# Reshaping an antibody against a PepSY domain-containing protein

Our target is a PepSY domain-containing protein from Paraburkholderia.

Target sequence: MLKTTALIVTLGCSGAALASSSVTCPVHPTAEWLNEADARAQIEAHGYKIAKLQIDDNCYEVEAYNQDGRKVELHYDTKTLAVIRQKME

Starting antibody Fv, with heavy (HC) and light (LC) chains each numbered sequentially: VH: EVQLVESGGGLVQPGGSLRLSCAASGFTLSDYEMHWVRQATGKGLEWVSGINVLGMTMYPDSVKGRFTISRENAKNSLYLQMNSLRAGDTAVYYCARVLKVGGVIKLGFDVWGQGTTVTVSS VL: DIQMTQSPSTLSASVGDRVTITCRASQSVSSFLAWYQQKPGKAPKLLIYKASTLYSGVPSRFSGSGSGTEFTLTISSLQPDDFATYYCKQFYRPFTFGQGTKVEIK

A model of the two together, with the target as the first chain:
């Protein structure tokens, strides 16, 4: 994962080295999660072409492509499918 | 007050083009996923197009390649460019906003405009 | 493609009646179903989302239930304002409405 857009001056760090760019989502009991098949269906229904979906740090972490072929990275809450973080490129 | 107002409908010959507009007020349009839905007289509702918050667009096969959804954030407006129009495209066209509750992206259309009528006839 | 089939197509009822409308999906849509009310010449209005959650400002006489392939909209005591056409719509994958159920005065 390349983070060359470390436009860094943003929020990631206050003078210390940035933590690795992991994103942490709210914790939910696994029984409350939207299952992976339903999550994928919803993400695709809203216009994304998913290249990769995985569970990481309590998120559905998604790599997808927009209509221009540019890569987007999205982190979703596993229960609500709220977008916790989004990154273009 | 949250409102959507469609315009740009009219009578057009088959093969012609129209551009529909949808002006939003009371909310920032680019914060929401937006859609177009149509309804022919006496018929049910049919989904026509969508654009998500990242600008990615969606179309059913029936209009893909002929219709283009877009938005202009400076004017808080949504558009539908319709080309190569056919008699089967005759309908009332609504713009609609996707409900968000706690950031959930798939809850239904909570705000609709009043519609604009497109008639494709020789 | 997910077909949504509503029943009945038309329903005659009196003020005060309990009204039940069903919506059947050709394949599972999980809980991603909404209900709309539409009056002639007007845009639809959202009633229920996520199968059973009442939209803000909708009277509590409306309720929704079901998941997977079978869903029900219930009006516990029909009021004059409730004579309209009702549509279900799935939000699981692009994007289909039921054909509608017209609720008419008896």
């Amino acid at each position: 994962m390349l983070k060359t857009t470390a436009l860094i001056v943003t929020l990631g760090c206050s003078g210390a080295a940035l933590a690795s760019s992991s994103v942490t989502c709210p914790v939910h009991p696994t029984a409350e999660w939207l299952n992976e098949a339903d999550a994928r269906a919803q993400i695709e229904a809203h216009g994304y072409k998913i290249a990769k979906l995985q569970i990481d740090d309590n998120c559905y972490e998604v790599e997808a492509y927009n209509q221009d072929g540019r890569k987007v990275e999205l982190h979703y809450d596993t229960k609500t499918l709220a977008v916790i973080r989004q990154k273009m490129e | 007050e949250v409102q959507l107002v469609e315009s740009g409908g009219g009578l057009v010959q088959p093969g012609g083009s129209l551009r529909l507009s949808c002006a939003a007020s009371g909310f920032t349009l680019s914060d929401y996923e937006m859609h177009w839905v149509r309804q022919a007289t006496g018929k049910g509702l049919e989904w026509v197009s969508g654009i998500n918050v990242l600008g990615m667009t969606m179309y059913p096969d029936s209009v893909k390649g002929r219709f283009t959804i877009s938005r202009e954030n400076a004017k808080n407006s949504l558009y539908l460019q319709m080309n190569s129009l056919r008699a089967g495209d005759t309908a009332v066209y609504y713009c609609a906003r996707v409900l968000k509750v706690g950031g959930v992206i798939k809850l239904g259309f909570d705000v609709w405009g009043q519609g604009t009528t497109v008639t494709v006839s020789s | 493609d997910i077909q949504m089939t509503q029943s009945p197509s038309t329903l005659s009822a009196s003020v005060g009646d309990r009204v039940t409308i069903t919506c059947r999906a050709s394949q599972s849509v999980s809980s991603f179903l909404a209900w709309y009310q539409q009056k002639p010449g007007k845009a639809p209005k959202l009633l229920i989302y996520k199968a059973s959650t009442l939209y803000s400002g909708v009277p509590s006489r409306f309720s929704g239930s079901g998941s997977g392939t079978e869903f029900t909209l219930t009006i516990s005591s029909l009021q004059p304002d409730d004579f309209a056409t009702y549509y279900c719509k799935q939000f699981y994958r692009p994007f289909t409405f039921g054909q509608g159920t017209k609720v008419e005065i008896k």

Every structure and outcome here is computed rather than measured.

## HC V104I

We begin in CDR-H3, where HC Val104 rests against target Thr80, and lengthen it to isoleucine. Predicted binding is about the same, so the starting design remains our reference, the best so far.

Ile104 only grazes Thr80, which HC Ile105 now contacts instead. Elsewhere, HC Met56 gains target Gln67, while HC Asn52 and Leu54 loosen their hold on target Tyr48. These trades seem to cancel.

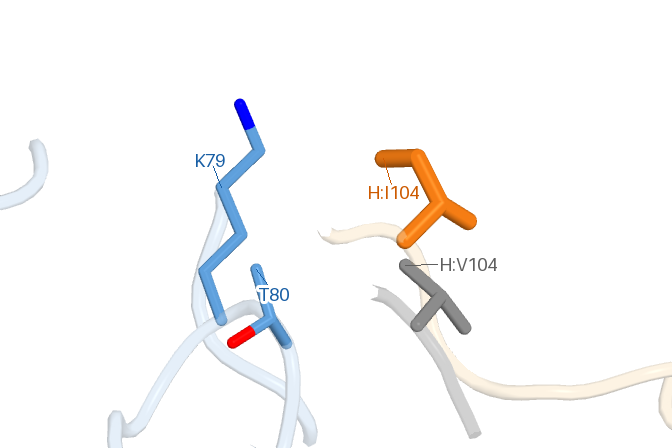
HC V104I near target Lys79 and Thr80, with the old side chain gray, the new one orange and target residues blue. Here and below, any dashes link polar atoms that lie close in one sampled model; the description keeps to bonds found in a majority of the models.

## HC N52V

In CDR-H2, HC Asn52 hydrogen-bonds to target Tyr48 and the backbone of target His46. With valine there, the complex is predicted to be about as stable as before, and the reference stays.

Valine's side chain cannot hydrogen-bond and leans on His46 instead. The pose shifts: HC Glu33 loses His46, while HC Val104 reaches it and target Leu81. New packing may offset the lost polar contacts.

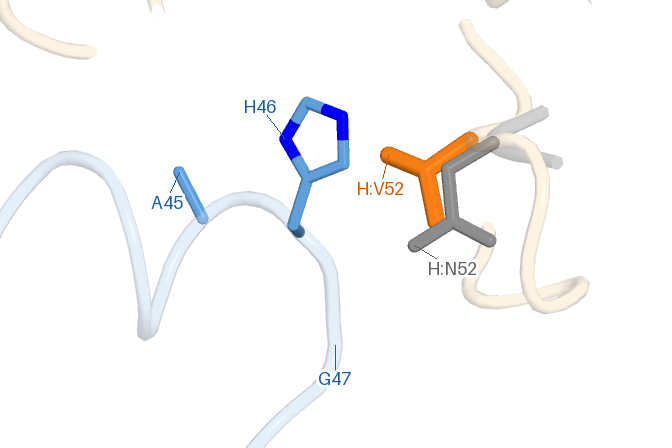
HC N52V beside target Ala45, His46 and Gly47.

## HC V104G and K106Q

This trial trims HC Val104, on target Thr80, to glycine and turns HC Lys106, which has no steady partner, into glutamine. After these substitutions the binder is expected to bind tighter, and it becomes the reference.

Both new residues only brush the target. But between them, HC Ile105 gains a backbone-to-backbone hydrogen bond with Thr80 and packs against target Leu81. Glycine's flexibility may let the loop settle, though we cannot separate that from removing lysine's charge.

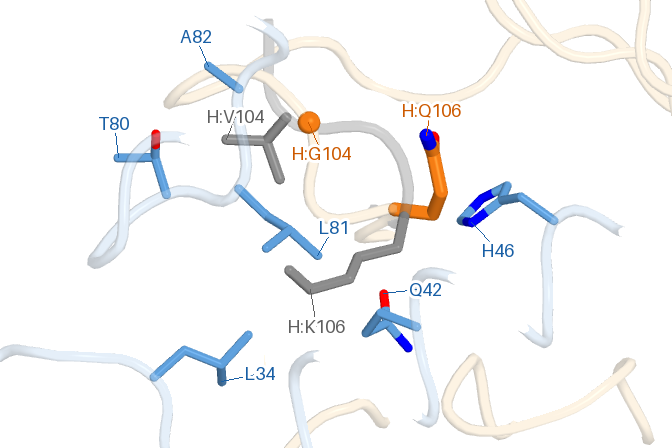
HC V104G and K106Q with target Leu34, Gln42, His46, Thr80, Leu81 and Ala82.

## LC Y92R

Now to CDR-L3. LC Tyr92 lies on a target helix, covering Asp38 and Ala41, hydrogen-bonding to Asp38 and, through its backbone, to Gln42. The thing to know about Y92R is that it greatly weakens the predicted interaction. We keep tyrosine.

You might expect arginine to pair with Asp38, yet it merely skims Ala41. HC Ile105 also loses its bond to target Thr80, and LC Phe32 leaves target Leu34. A flexible, charged chain apparently cannot replace the ring.

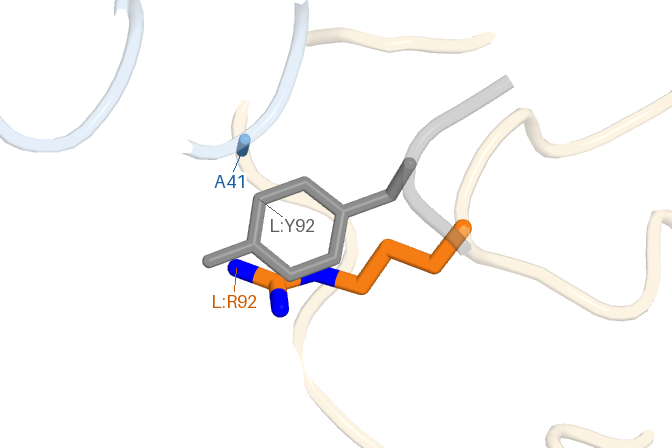
LC Y92R near target Ala41.

## HC G104Y and LC F32I

HC Gly104, lightly touching target residues Thr80 to Ala82, becomes tyrosine. LC Phe32 in CDR-L1, packed against target Leu34, Asp38 and Gln42, becomes isoleucine. In the prediction, this pair falls far below the reference and is dropped.

The model cannot place the binder reliably, so we have no contacts to read. Tyrosine might crowd the loop, or isoleucine might cover too little surface.

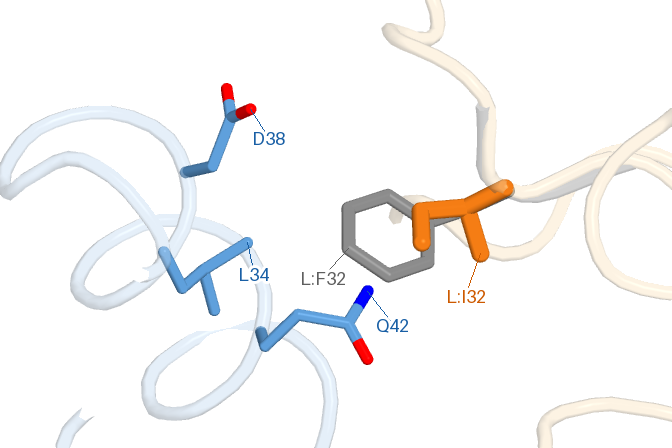
LC F32I, overlaid on the earlier pose, with target Leu34, Asp38 and Gln42.

## LC F91V and Y92F

LC Phe91, whose backbone hydrogen-bonds to target Gln42, becomes valine, while LC Tyr92, on target Asp38 and Ala41, loses its hydroxyl. Carrying both, the binder is impaired in predicted binding, so the reference stands.

Val91 keeps the backbone bond. Phe92 still packs on Asp38 but loses the hydrogen bonds, and HC Ile105 lets go of target Thr80 and Leu81. The hydroxyl probably matters, although valine may share the blame.

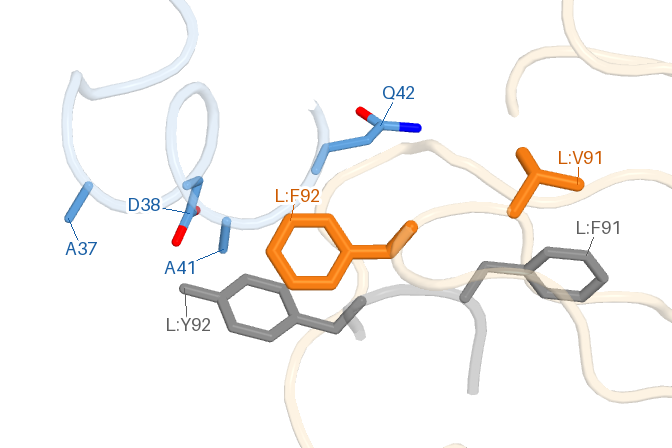
LC F91V and Y92F facing target Ala37, Asp38, Ala41 and Gln42.

## HC V101S

HC Val101, in CDR-H3, makes no lasting contact with the target. Set against the reference, the serine variant comes out better in predicted binding, and we carry it forward.

Serine makes no lasting contact either, though HC Asn52 now packs against target His46 and HC Leu54 against target Val83. The effect looks indirect, perhaps through loop shape.

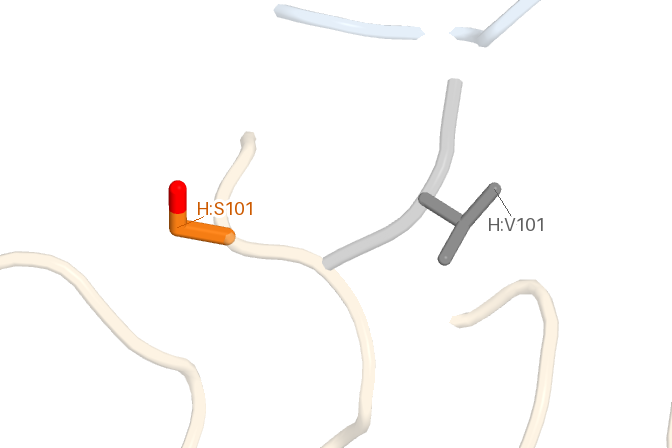
HC V101S, with no target residue close enough to draw.

## HC N52T

In the current reference, HC Asn52 simply packs against target His46. If it becomes threonine, the computed complex is more stable, giving us a new reference.

Thr52 keeps that contact, and HC Leu54 loses target Gln86, so the contacts don't explain the gain. Similarly shaped valine was neutral in an earlier background; threonine's hydroxyl or the changed surroundings might make the difference.

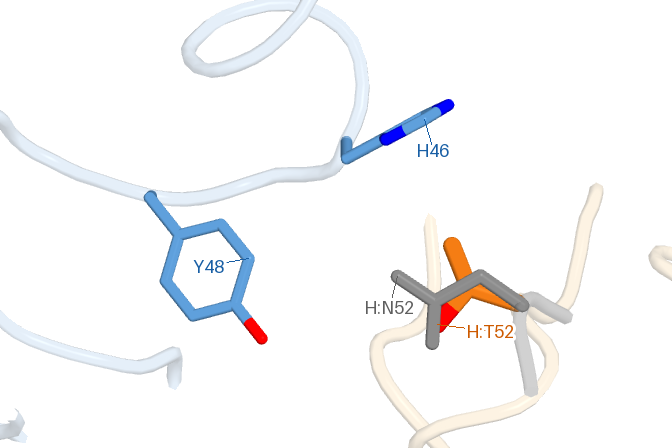
HC N52T beside target His46 and Tyr48.

## HC I105V and LC Y92D

HC Ile105, now touching target Leu34 and Thr80, shortens to valine, and LC Tyr92, hydrogen-bonded to target Asp38, becomes aspartate. Afterward the binder is expected to bind far more loosely, and we keep neither substitution.

No trustworthy pose emerges. Aspartate removes the ring and would put a negative charge near Asp38, a plausible cause, but valine's share is unknown.

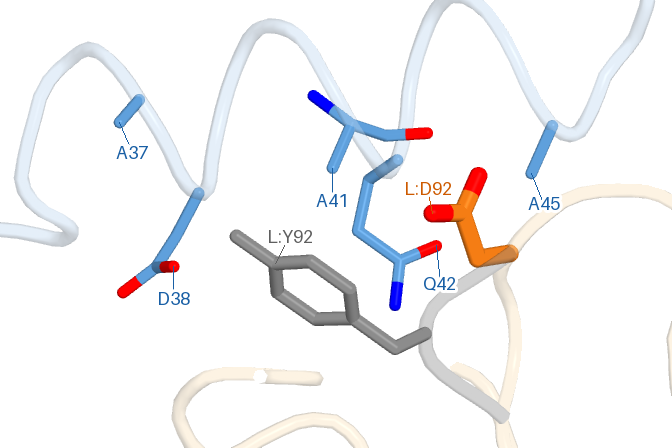
LC Y92D with target Ala37, Asp38, Ala41, Gln42 and Ala45.

## HC E33D and LC R93E

HC Glu33, in CDR-H1, hydrogen-bonds to target His46. LC Arg93 rests on target Ala41 and forms a salt bridge with target Glu44. What to know about shortening the first and reversing the second's charge is that the modelled interaction weakens sharply. The reference holds.

Asp33 has no steady partner, and Glu93 just grazes target Ala45. Lost reach and repulsion from Glu44 could both contribute.

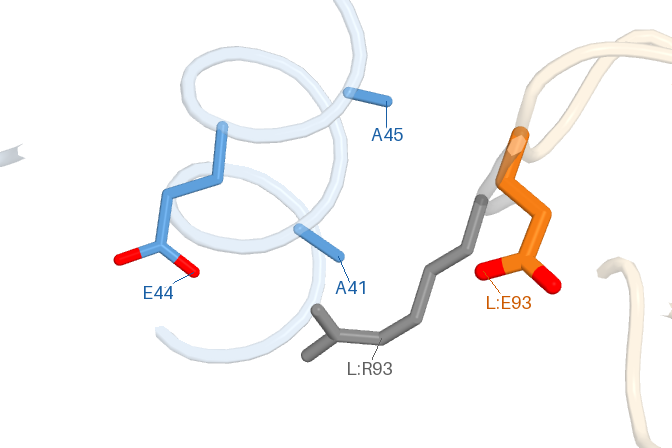
LC R93E near target Ala41, Glu44 and Ala45.

## LC Y92N

This trial replaces LC Tyr92, over target Asp38 and Ala41, with asparagine alone. The variant is predicted to underperform the reference by a wide margin, so tyrosine stays.

Asn92 loses Asp38 and only brushes target Ala41 and Gln42, while LC Pro94 slips off target Ala45. A small polar group seems unable to supply tyrosine's reach and surface.

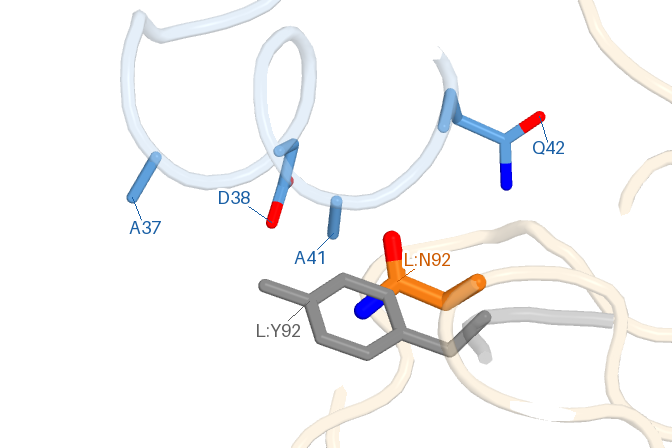
LC Y92N facing target Ala37, Asp38, Ala41 and Gln42.

## LC P94S and F95P

Further along CDR-L3, LC Pro94 and Phe95 both pack against target Ala45. Carrying serine and proline in their place, the binder is improved in predicted binding and takes over as the reference.

Yet Ser94 hardly touches Ala45, and Pro95 has no steady contact. Moving the proline may favor a loop shape that presents LC Tyr92 and Arg93 well, but that is inference.

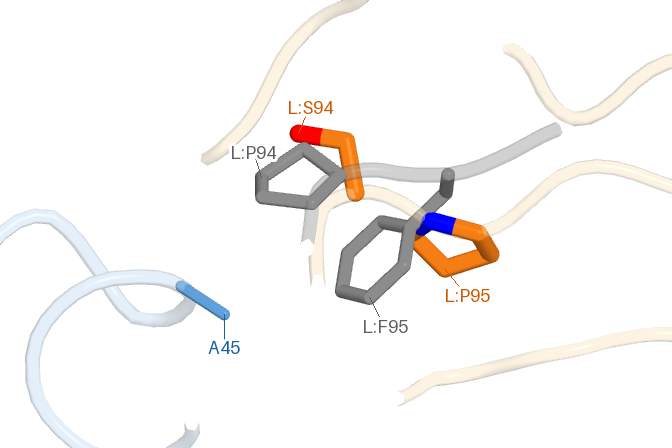
LC P94S and F95P near target Ala45.

## LC S31T

LC Ser31, in CDR-L1, has no stable target partner. Compared with the reference, S31T is about equivalent in predicted binding, so serine remains.

Threonine finds no partner either, and its extra methyl group presumably has little to act on.

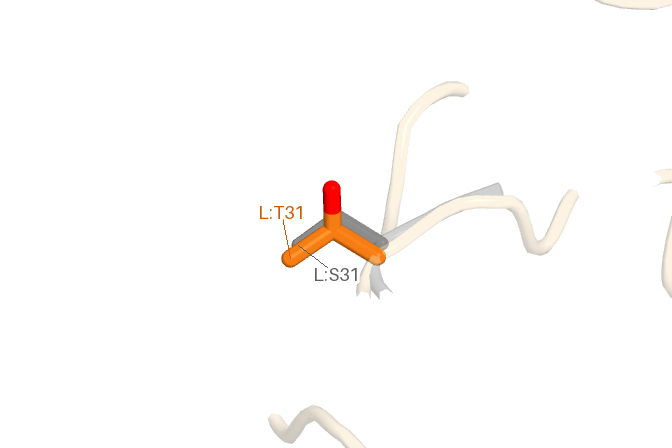
LC S31T, with no target residue near enough to show.

## HC E33S and M56I

HC Glu33, bonded to target His46, becomes serine. HC Met56, which spreads across target His46, Gly47, Tyr48, Asn66 and Gln67, becomes isoleucine. With both, the complex is predicted to be much less stable, and the reference is unchanged.

Ser33 loses His46, and Ile56 retains only Gly47 and Tyr48. A new backbone bond from HC Gly104 to His46 apparently cannot compensate. Both side chains sacrifice reach, so either could be responsible.

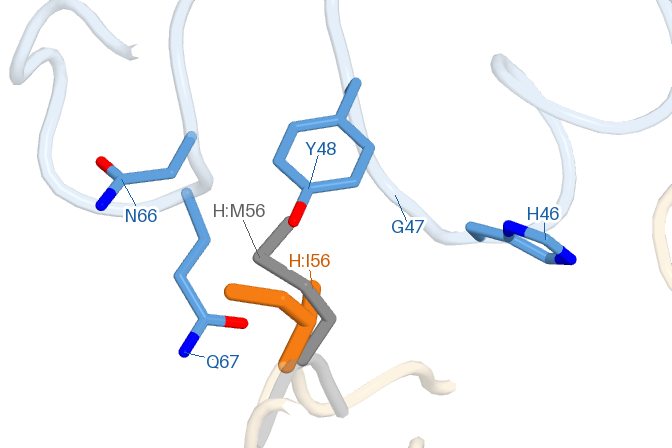
HC M56I with target His46, Gly47, Tyr48, Asn66 and Gln67.

## HC V53I and LC F91Y

HC Val53, with no steady target contact, becomes isoleucine, and LC Phe91, backbone-bonded to target Gln42, becomes tyrosine. After this, the binder is expected to bind much as before, and we retain the reference.

Ile53 stays disengaged and Tyr91 preserves the backbone bond, which probably explains why little changes.

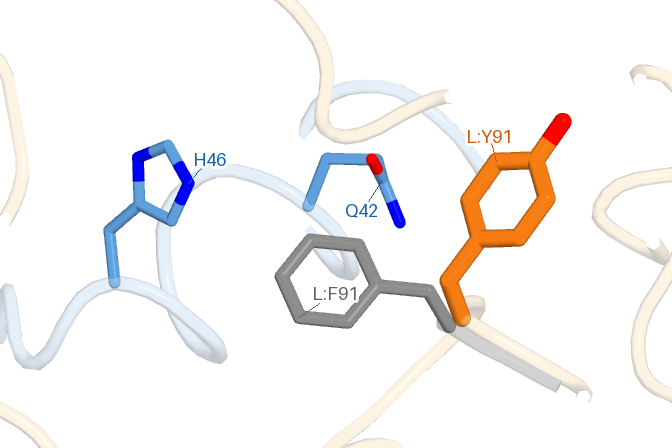
LC F91Y beside target Gln42 and His46.

## What this target wants

The best design carries HC N52T, V101S, V104G and K106Q with LC P94S and F95P. It is predicted to bind far better than the start, through a confidently modelled interface.

Final sequence: VH: EVQLVESGGGLVQPGGSLRLSCAASGFTLSDYEMHWVRQATGKGLEWVSGITVLGMTMYPDSVKGRFTISRENAKNSLYLQMNSLRAGDTAVYYCARVLKSGGGIQLGFDVWGQGTTVTVSS VL: DIQMTQSPSTLSASVGDRVTITCRASQSVSSFLAWYQQKPGKAPKLLIYKASTLYSGVPSRFSGSGSGTEFTLTISSLQPDDFATYYCKQFYRSPTFGQGTKVEIK

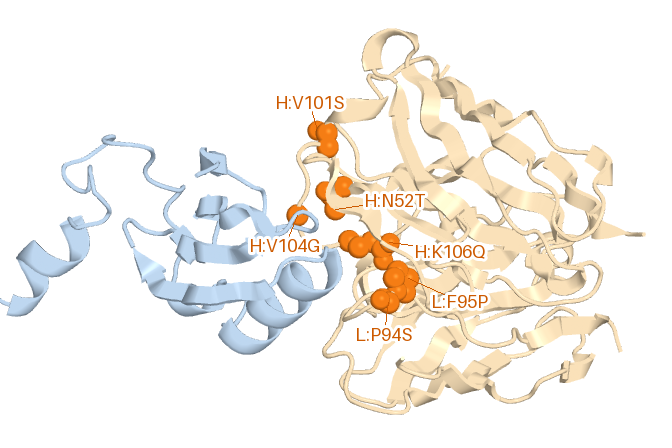
The final complex, target pale blue and binder pale orange, with side chains that differ from the start as orange spheres.

Along the target's helix, the predictions most clearly favor tyrosine at LC 92, offering both a ring and a hydrogen bond to Asp38. Around it, they favor keeping aromatic LC Phe32 over target Leu34, Asp38 and Gln42, and positive LC Arg93 opposite target Glu44. LC Ser30 also bonds to Asp38, while LC 91 holds Gln42 through its backbone.

Around target His46, they favor HC Glu33's reach, compact HC Thr52 and long, flexible HC Met56, with HC Thr57 bonding to target Gln67. At target Thr80, they favor hydrophobic HC Ile105 and its backbone bond, flanked by glycine and glutamine. Apart from LC Tyr92 and HC Thr52, these preferences rest on paired substitutions or contacts alone.

The predictions argue against charged or small polar residues at LC 92 and, less certainly, against an acid facing Glu44, bulk at HC 104 or less reach at HC 33 and 56. They also reward attention to loop residues that scarcely touch the target, such as HC 101 and the LC 94–95 pair.